Scientist: The target is a universal stress protein from Pseudomonadota: MYQKILVPVDGSITSNSALQEAVKLAKRLDACLELVYVYEDAIYLVDENYFNYEELQKTIHSSSEKILAEAAAVVSASGIPVETRLVQSNNERIASLLVKEAERWQAELIVIGTHGHSGFSRLLLGSVAEGVVRMASIPVLLIRGARD

The starting design is a 94-residue minibinder: NERERKRRLFRKLVKESFELVREFAEKYGVDEDYLVPVAVDYIRYYRKNIGKKSEEELMKVVRKQKDDIERVAYELYEFRYGDDDDFFRRRRRR

Backbone model:
């Protein structure tokens, strides 16, 4: 039961707390993890006339790759089988993409932090987490970070 | 025209967002890559609201962005170098 656990990551302290809980759970269940990072393509973030588009795209992609790789290294160091998935948003909602990825990978559980990295989310409290809970057909474990 | 004025404001907001990332990454000695997602969240907000909010309203959000980027930078610094974090102690001690 719960042999395949999907963990969205975004580099935040809350996301890291969720990842640490997922590692603990995976050890007890002999499960594997898939870490998923959803990133925004620069073309959907800025207008077509943004003159530094290539630099912006490179920055966003490099940031997402690094954060995902470092999270995977932590999981691997704990002896847990881990896969990574970098997903481009293409102007879709992050929650929708996470649920689609859970279906594709046949996840049996999603472990997700309640909040992302910005205080801006006070008004959008847990919008990604809320969306995942509403849309997922599998259990979702919500993890509160130290700074709630 | 007004459309071009809004595009210039948006580009300025994007530029300022990454200037804040560089500023606070340098100030706290943390990796810029961990601050980029915060900037992207705010840039998404600006894109959705550039035609709906006044420049004054958007500049208030810029102040909030600055506070958030600094807070995340400080949290990353504390998490990495804080004496209370067992994760950092294990990595340093092996």
């Amino acid at each position: 039961m719960y042999q395949k656990i999907l963990v969205p990551v975004d580099g935040s302290i809350t996301s890291n707390s969720a990842l640490q809980e997922a590692v603990k759970l995976a050890k007890r269940l002999d499960a594997c993890l898939e870490l998923v990072y959803v990133y925004e393509d620069a073309i959907y973030l800025v207008d077509e006339n943004y003159f530094n588009y290539e630099e912006l795209q490179k920055t966003i992609h490099s940031s997402s790759e690094k954060i995902l790789a470092e999270a995977a290294a932590v999981v691997s160091a704990s002896g847990i089988p881990v896969e990574t998935r970098l997903v481009q948003s293409n102007n879709e909602r992050i929650a929708s993409l996470l649920v689609k990825e859970a279906e594709r990978w046949q996840a049996e559980l999603i472990v997700i932090g309640t909040h992302g990295h910005s205080g801006f989310s006070r008004l959008l409290l847990g919008s990604v987490a809320e969306g995942v809970v509403r849309m997922a057909s599998i259990p979702v474990l919500l993890i509160r970070g130290a700074r709630d | 025209n007004e459309r071009e004025r809004k595009r210039r404001l948006f580009r300025k907001l994007v530029k300022e967002s990454f200037e804040l990332v560089r500023e606070f990454a340098e100030k706290y000695g943390v990796d810029e890559d961990y601050l980029v997602p915060v900037a992207v969240d705010y840039i998404r907000y600006y894109r959705k609201n550039i035609g709906k909010k006044s420049e004054e309203e958007l500049m208030k959000v810029v102040r909030k962005q600055k506070d958030d980027i600094e807070r995340v930078a400080y949290e990353l610094y504390e998490f990495r170098y804080g004496d209370d974090d067992d994760f950092f102690r294990r990595r340093r001690r092996r």

Where do they meet?

Colleague: The binder's second helix lies against target L45, T59, I60, S63, I67 and H117. Its first helix covers target V46, Y50 and L56, and its third reaches I13 and the S118–F120 loop. All structures and binding effects here are predictions and may be mistaken.

Scientist: Each round mutates the parent, the best binder so far. Summarise the consequence of D84E.

Colleague: Predicted binding is unaltered, so the parent stays. This loop residue has no stable contact with the target as either aspartate or the longer glutamate.

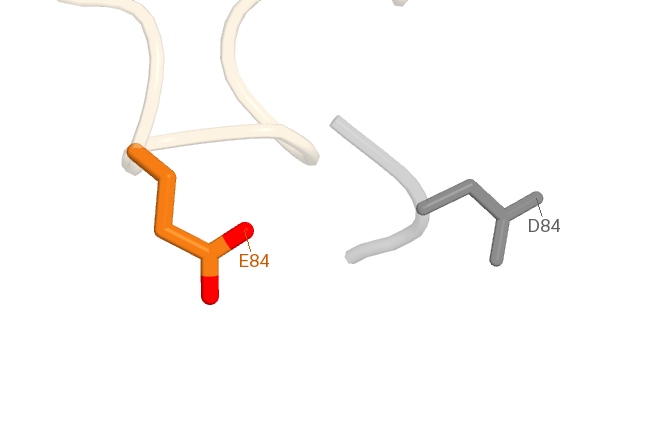
Binder D84E, with no target residue near enough to draw; close-ups show old side chains in gray, new ones in orange and target residues in blue. In every panel, a dashed line is a polar contact in that particular model; only those that persist from model to model count as bonds in the text.

Scientist: Does V14A leave binding unchanged?

Colleague: No, predicted binding goes down, and we keep valine. From the first helix it rests against target Y50, which alanine hardly reaches. A salt bridge appears between binder R7 and target D47, but apparently cannot make up for the lost hydrophobic packing.

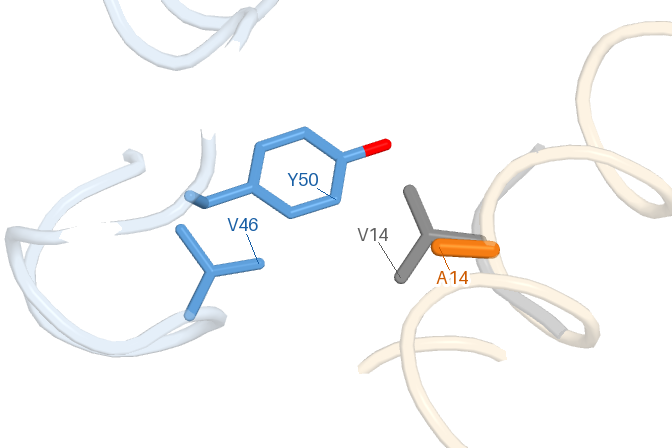
Binder V14A with target V46 and Y50.

Scientist: Would R11A with D68E disrupt binding?

Colleague: No, it looks undisturbed in the model, and neither is kept. Alanine gives up the first helix's contact between R11 and target Y50. In the third helix, glutamate does what aspartate did, lying against target S118 and G119 and hydrogen-bonding to the G119 backbone.

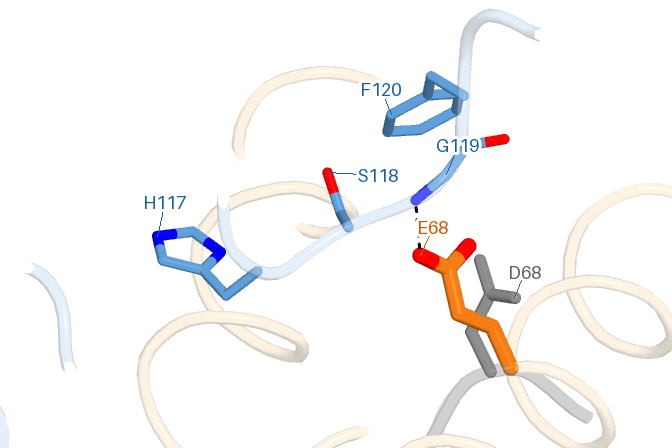
Binder D68E with target H117, S118, G119 and F120.

Scientist: What's the effect of R11N, F18M and D85G?

Colleague: Positive, as predicted, making this the new parent. N11 still meets target Y50, M18 takes over the packing on target L56, and loop position 85 stays clear of the target. Binder V14 now also reaches target V46. Flexible methionine may let the helix settle better, but no single mutation can take the credit.

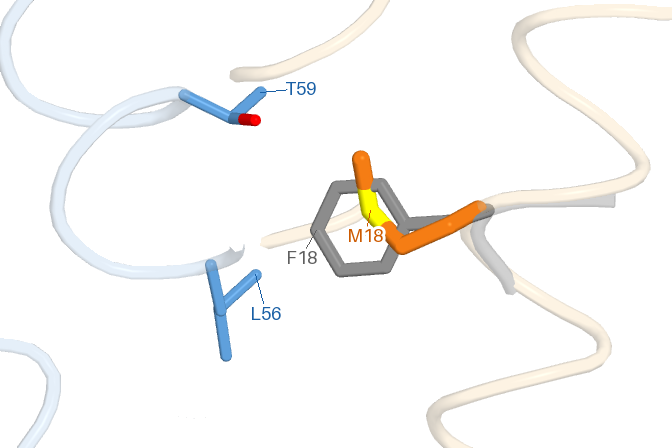
Binder F18M with target L56 and T59.

Scientist: Might F79V be expected to bind more poorly?

Colleague: No, binding should be similar, and the parent stands. This third-helix phenylalanine grazes target N16, while valine makes no lasting contact. The ring seems to contribute little.

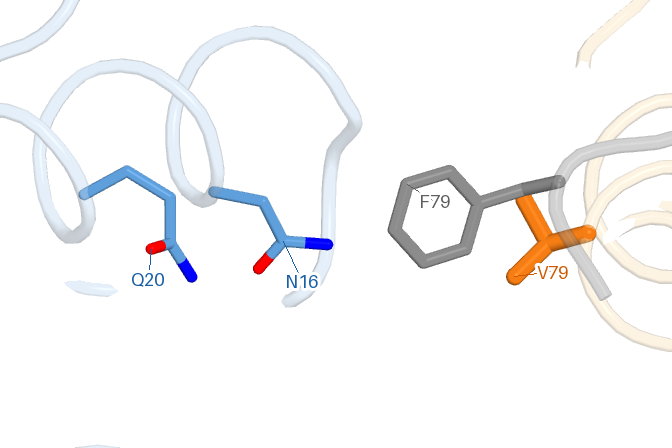
Binder F79V with target N16 and Q20.

Scientist: Sum up the consequence of L76M.

Colleague: Unaltered predicted binding, so leucine stays. Also in the third helix, it only brushes target I13, and methionine loses even that marginal contact.

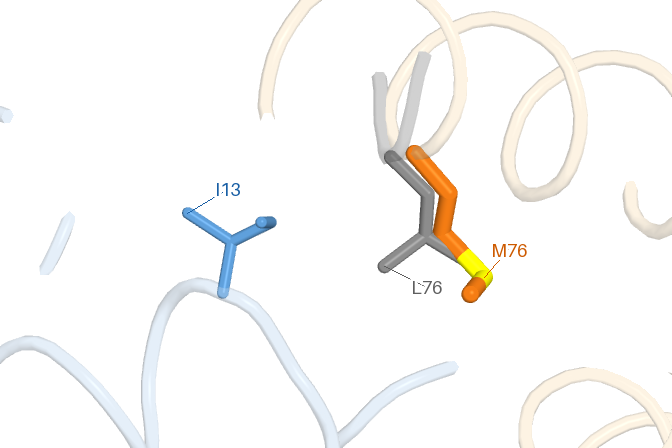
Binder L76M with target I13.

Scientist: Do R44K, R47N and R91E together leave binding unchanged?

Colleague: Yes, about unchanged in the prediction, and none is adopted. In the second helix, K44 preserves the salt bridge to target E40 and adds packing on target L45. N47 trades a salt bridge with target D47 for hydrogen bonds to the backbone of target Y44 and L45. Position 91, in the tail, stays unengaged. Binder D68 loses its bond to target G119, so gains and losses may cancel.

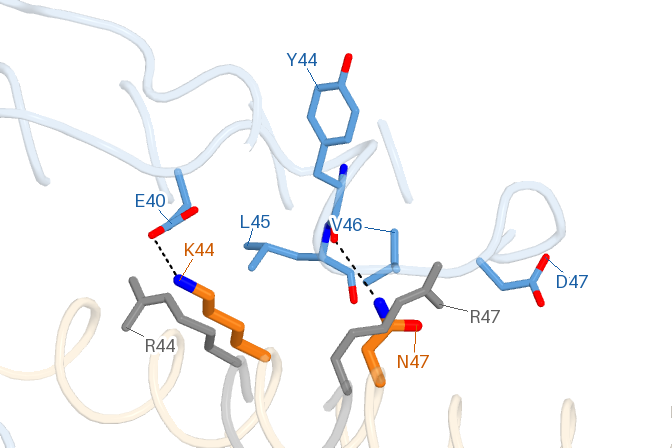
Binder R47N and R44K with target E40, Y44, L45, V46 and D47.

Scientist: Would D33A disrupt binding?

Colleague: No, it enhances predicted binding and joins the parent. Near the start of the second helix, aspartate forms a salt bridge with target K66. Alanine gives that up but still packs against target S63 and K66, and keeps the backbone hydrogen bond to S63. Perhaps stripping water from the carboxylate costs more than the bridge repays, especially with binder D31 already pairing with K66.

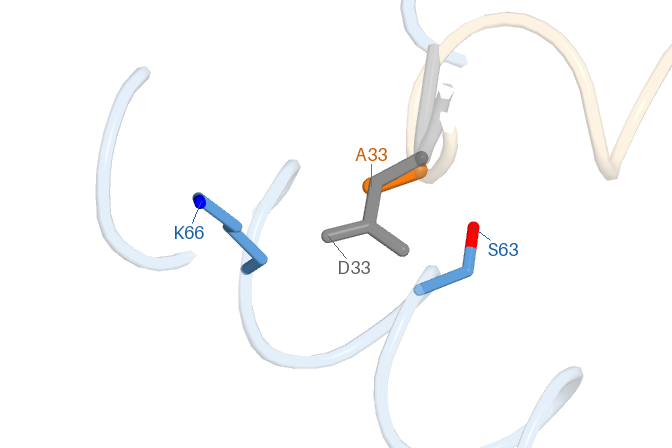
Binder D33A with target S63 and K66.

Scientist: What does R91K do to binding?

Colleague: Neutral, by prediction, so it isn't carried forward. The tail keeps its positive charge, and neither side chain settles on the target.

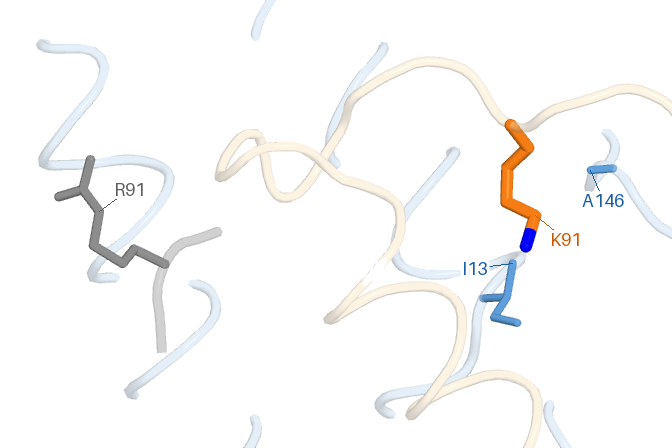
Binder R91K with target I13 and A146.

Scientist: Might a variant with R7Y, V72I and R90G bind more poorly?

Colleague: No, similar binding is expected, and the parent remains. In the first helix, Y7 lies against target D47 and hydrogen-bonds to the target N49 backbone, where arginine had no consistent partner. Position 72 only skims target H117 as either residue, and position 90 stays free. The added contacts bring no evident benefit.

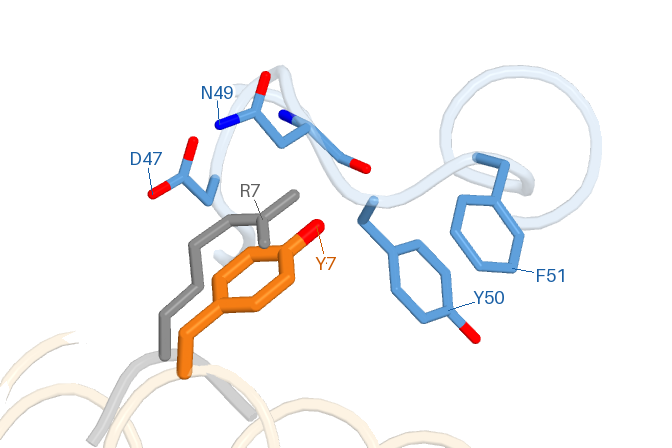
Binder R7Y with target D47, N49, Y50 and F51.

Scientist: Summarise what R47K means for binding.

Colleague: It is predicted to be unaltered, so arginine stays. In this comparison, arginine packs on target L45 and hydrogen-bonds to its backbone. Lysine shifts that bond to target Y44 and lies against both residues. Exposed backbone carbonyls can accept various donors, which may explain the tolerance.

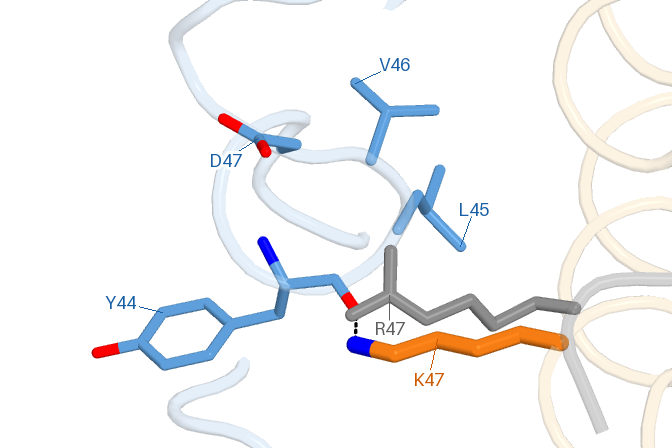
Binder R47K with target Y44, L45, V46 and D47.

Scientist: Does P37V with F88A leave binding as it is?

Colleague: No, predicted binding falls sharply, and both are dropped. Like proline, V37 in the second helix sits against target I67 and H117, and it adds a backbone hydrogen bond to H117. But binder A33 loses its bond to target S63, and binder V36 leaves target I60. In the tail, alanine forfeits F88's packing on target N16. A shifted helix, the missing ring or both could be responsible.

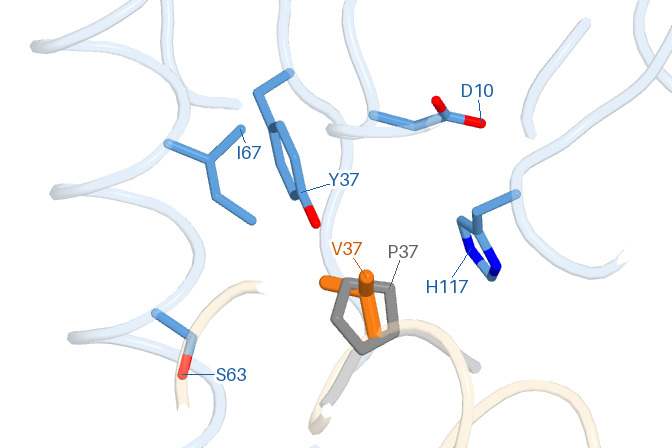
Binder P37V with target D10, Y37, S63, I67 and H117.

Scientist: Would N1G and K15D disrupt binding?

Colleague: No, they improve it in the model, giving a new parent. Position 1 has no stable target contact either way. In the first helix, K15 scarcely meets target Y50, whereas D15 packs against it and forms a hydrogen bond. A carboxylate suits a tyrosine hydroxyl, so K15D is the likelier cause, though it isn't tested alone.

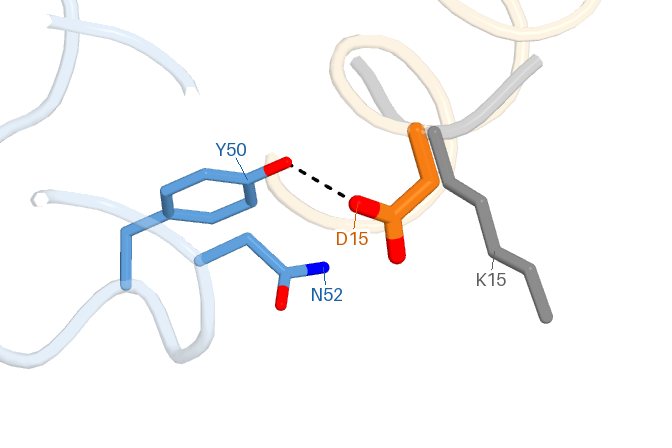
Binder K15D with target Y50 and N52.

Scientist: A verdict on the effect of P37N, V38S and R71T?

Colleague: Neutral, the prediction says, and the parent is retained. N37 exchanges packing on target I67 and H117 for hydrogen bonds to target Y37 and the target D10 backbone. Binder S38 and D41 lose hold of H117, and T71 drops arginine's faint contact with that loop. The bond from binder A33 to target S63 goes too. The new polar contacts may compensate, so proline isn't indispensable.

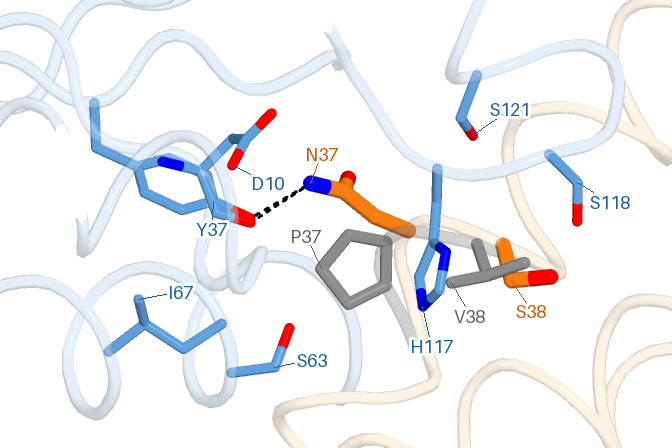
Binder P37N and V38S with target D10, Y37, S63, I67, H117, S118 and S121.

Scientist: Should we expect poorer binding from M18F, P37G and F87Y?

Colleague: Yes, poorer binding is expected, so all are set aside. F18 packs on target L56, as methionine does, and adds T59. Y87 loses a glancing contact with target E70. G37 leaves target I67 and hardly reaches H117, offering neither proline's packing nor asparagine's side-chain bonds. That could explain the decline, but so could undoing the earlier F18M.

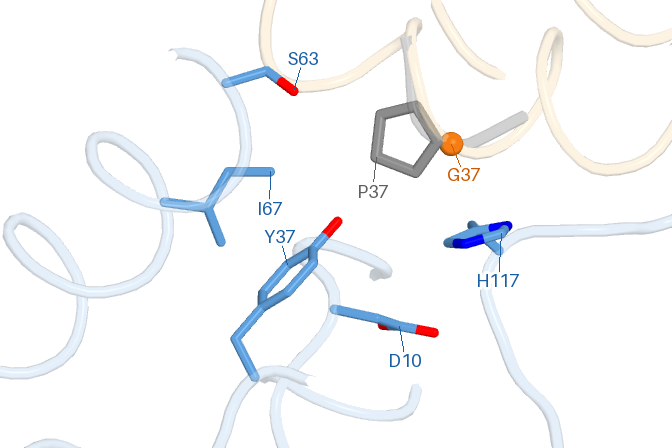
Binder P37G with target D10, Y37, S63, I67 and H117.

Scientist: Summarise the consequence of V36Y with F87V.

Colleague: Reduced predicted binding, and the parent stays. In the second helix, V36 fits against target T59, I60 and S63. Tyrosine loses I60, perhaps being too bulky to sit as close, and binder K64 loses its bond to the target G119 backbone. F87V removes only the faint E70 contact, so I suspect V36Y, though the pair isn't separated.

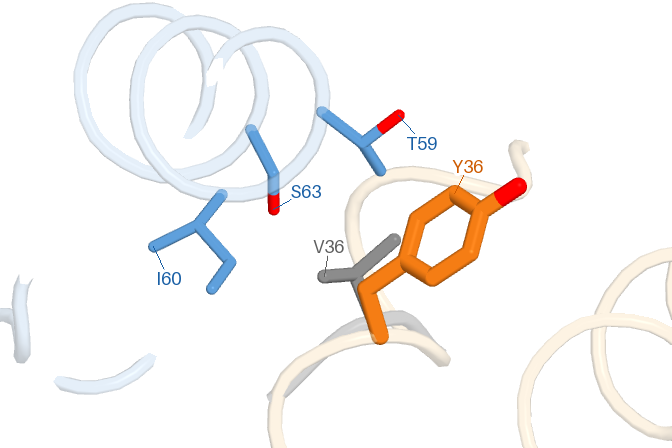
Binder V36Y with target T59, I60 and S63.

Scientist: Do N11E, K64E and F87P leave binding unchanged?

Colleague: Yes, essentially unchanged in the model, and none is kept. E11 still lies against target Y50. In the third helix, E64 loses lysine's bond to target G119 and most of its packing on F120, while P87 leaves target E70. Those contacts seem dispensable here, which adds to the suspicion of V36Y in the previous round.

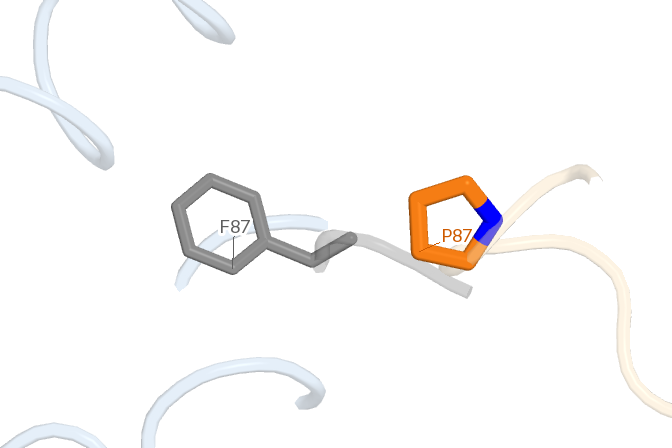
Binder F87P, with no target residue near enough to draw.

Scientist: Would R91K disrupt binding in the current parent?

Colleague: No, predicted binding again looks undisturbed, and arginine stays. Neither residue finds a lasting partner on the target.

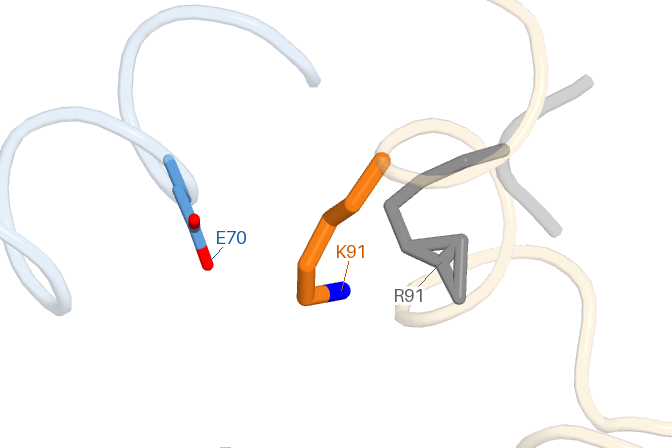
Binder R91K with target E70.

Scientist: Which design comes out best overall?

Colleague: The one carrying N1G, R11N, K15D, F18M, D33A and D85G. It is predicted to bind far better than the start, with a confidently modelled interface. Its sequence is: GERERKRRLFNKLVDESMELVREFAEKYGVDEAYLVPVAVDYIRYYRKNIGKKSEEELMKVVRKQKDDIERVAYELYEFRYGDDGDFFRRRRRR

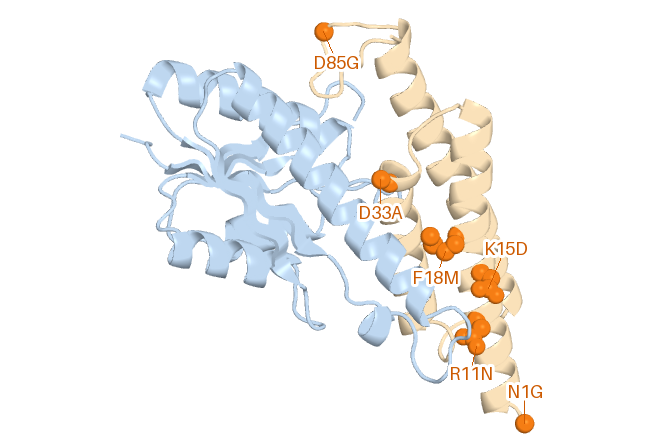
The final complex, with the target pale blue, the binder pale orange and side chains that differ from the start as orange spheres.

Scientist: So what does this target want from a binder?

Colleague: On the first helix, the predictions favor a hydrophobic side chain larger than alanine at binder 14, against target V46 and Y50. They probably also favor aspartate at 15, bonding to Y50, and methionine at 18, against L56, though both come in with other mutations.

On the second helix, they favor alanine over aspartate at 33, beside target S63 and K66, and compact valine at 36, against I60. Position 37 appears to suit proline against target I67 and H117, or asparagine with polar partners. Binder F10, Y34, V40, D41, Y42 and Y45 also line the interface, but go untested. Target E40 pairs with either arginine or lysine at binder 44.

Avoid shrinking V14, and be wary of a large ring at 36, glycine at 37, or valine at 37 combined with losing F88. Swaps at binder 84 and 91, which have no stable target contact, offer no predicted gain, and extra contacts alone don't ensure one.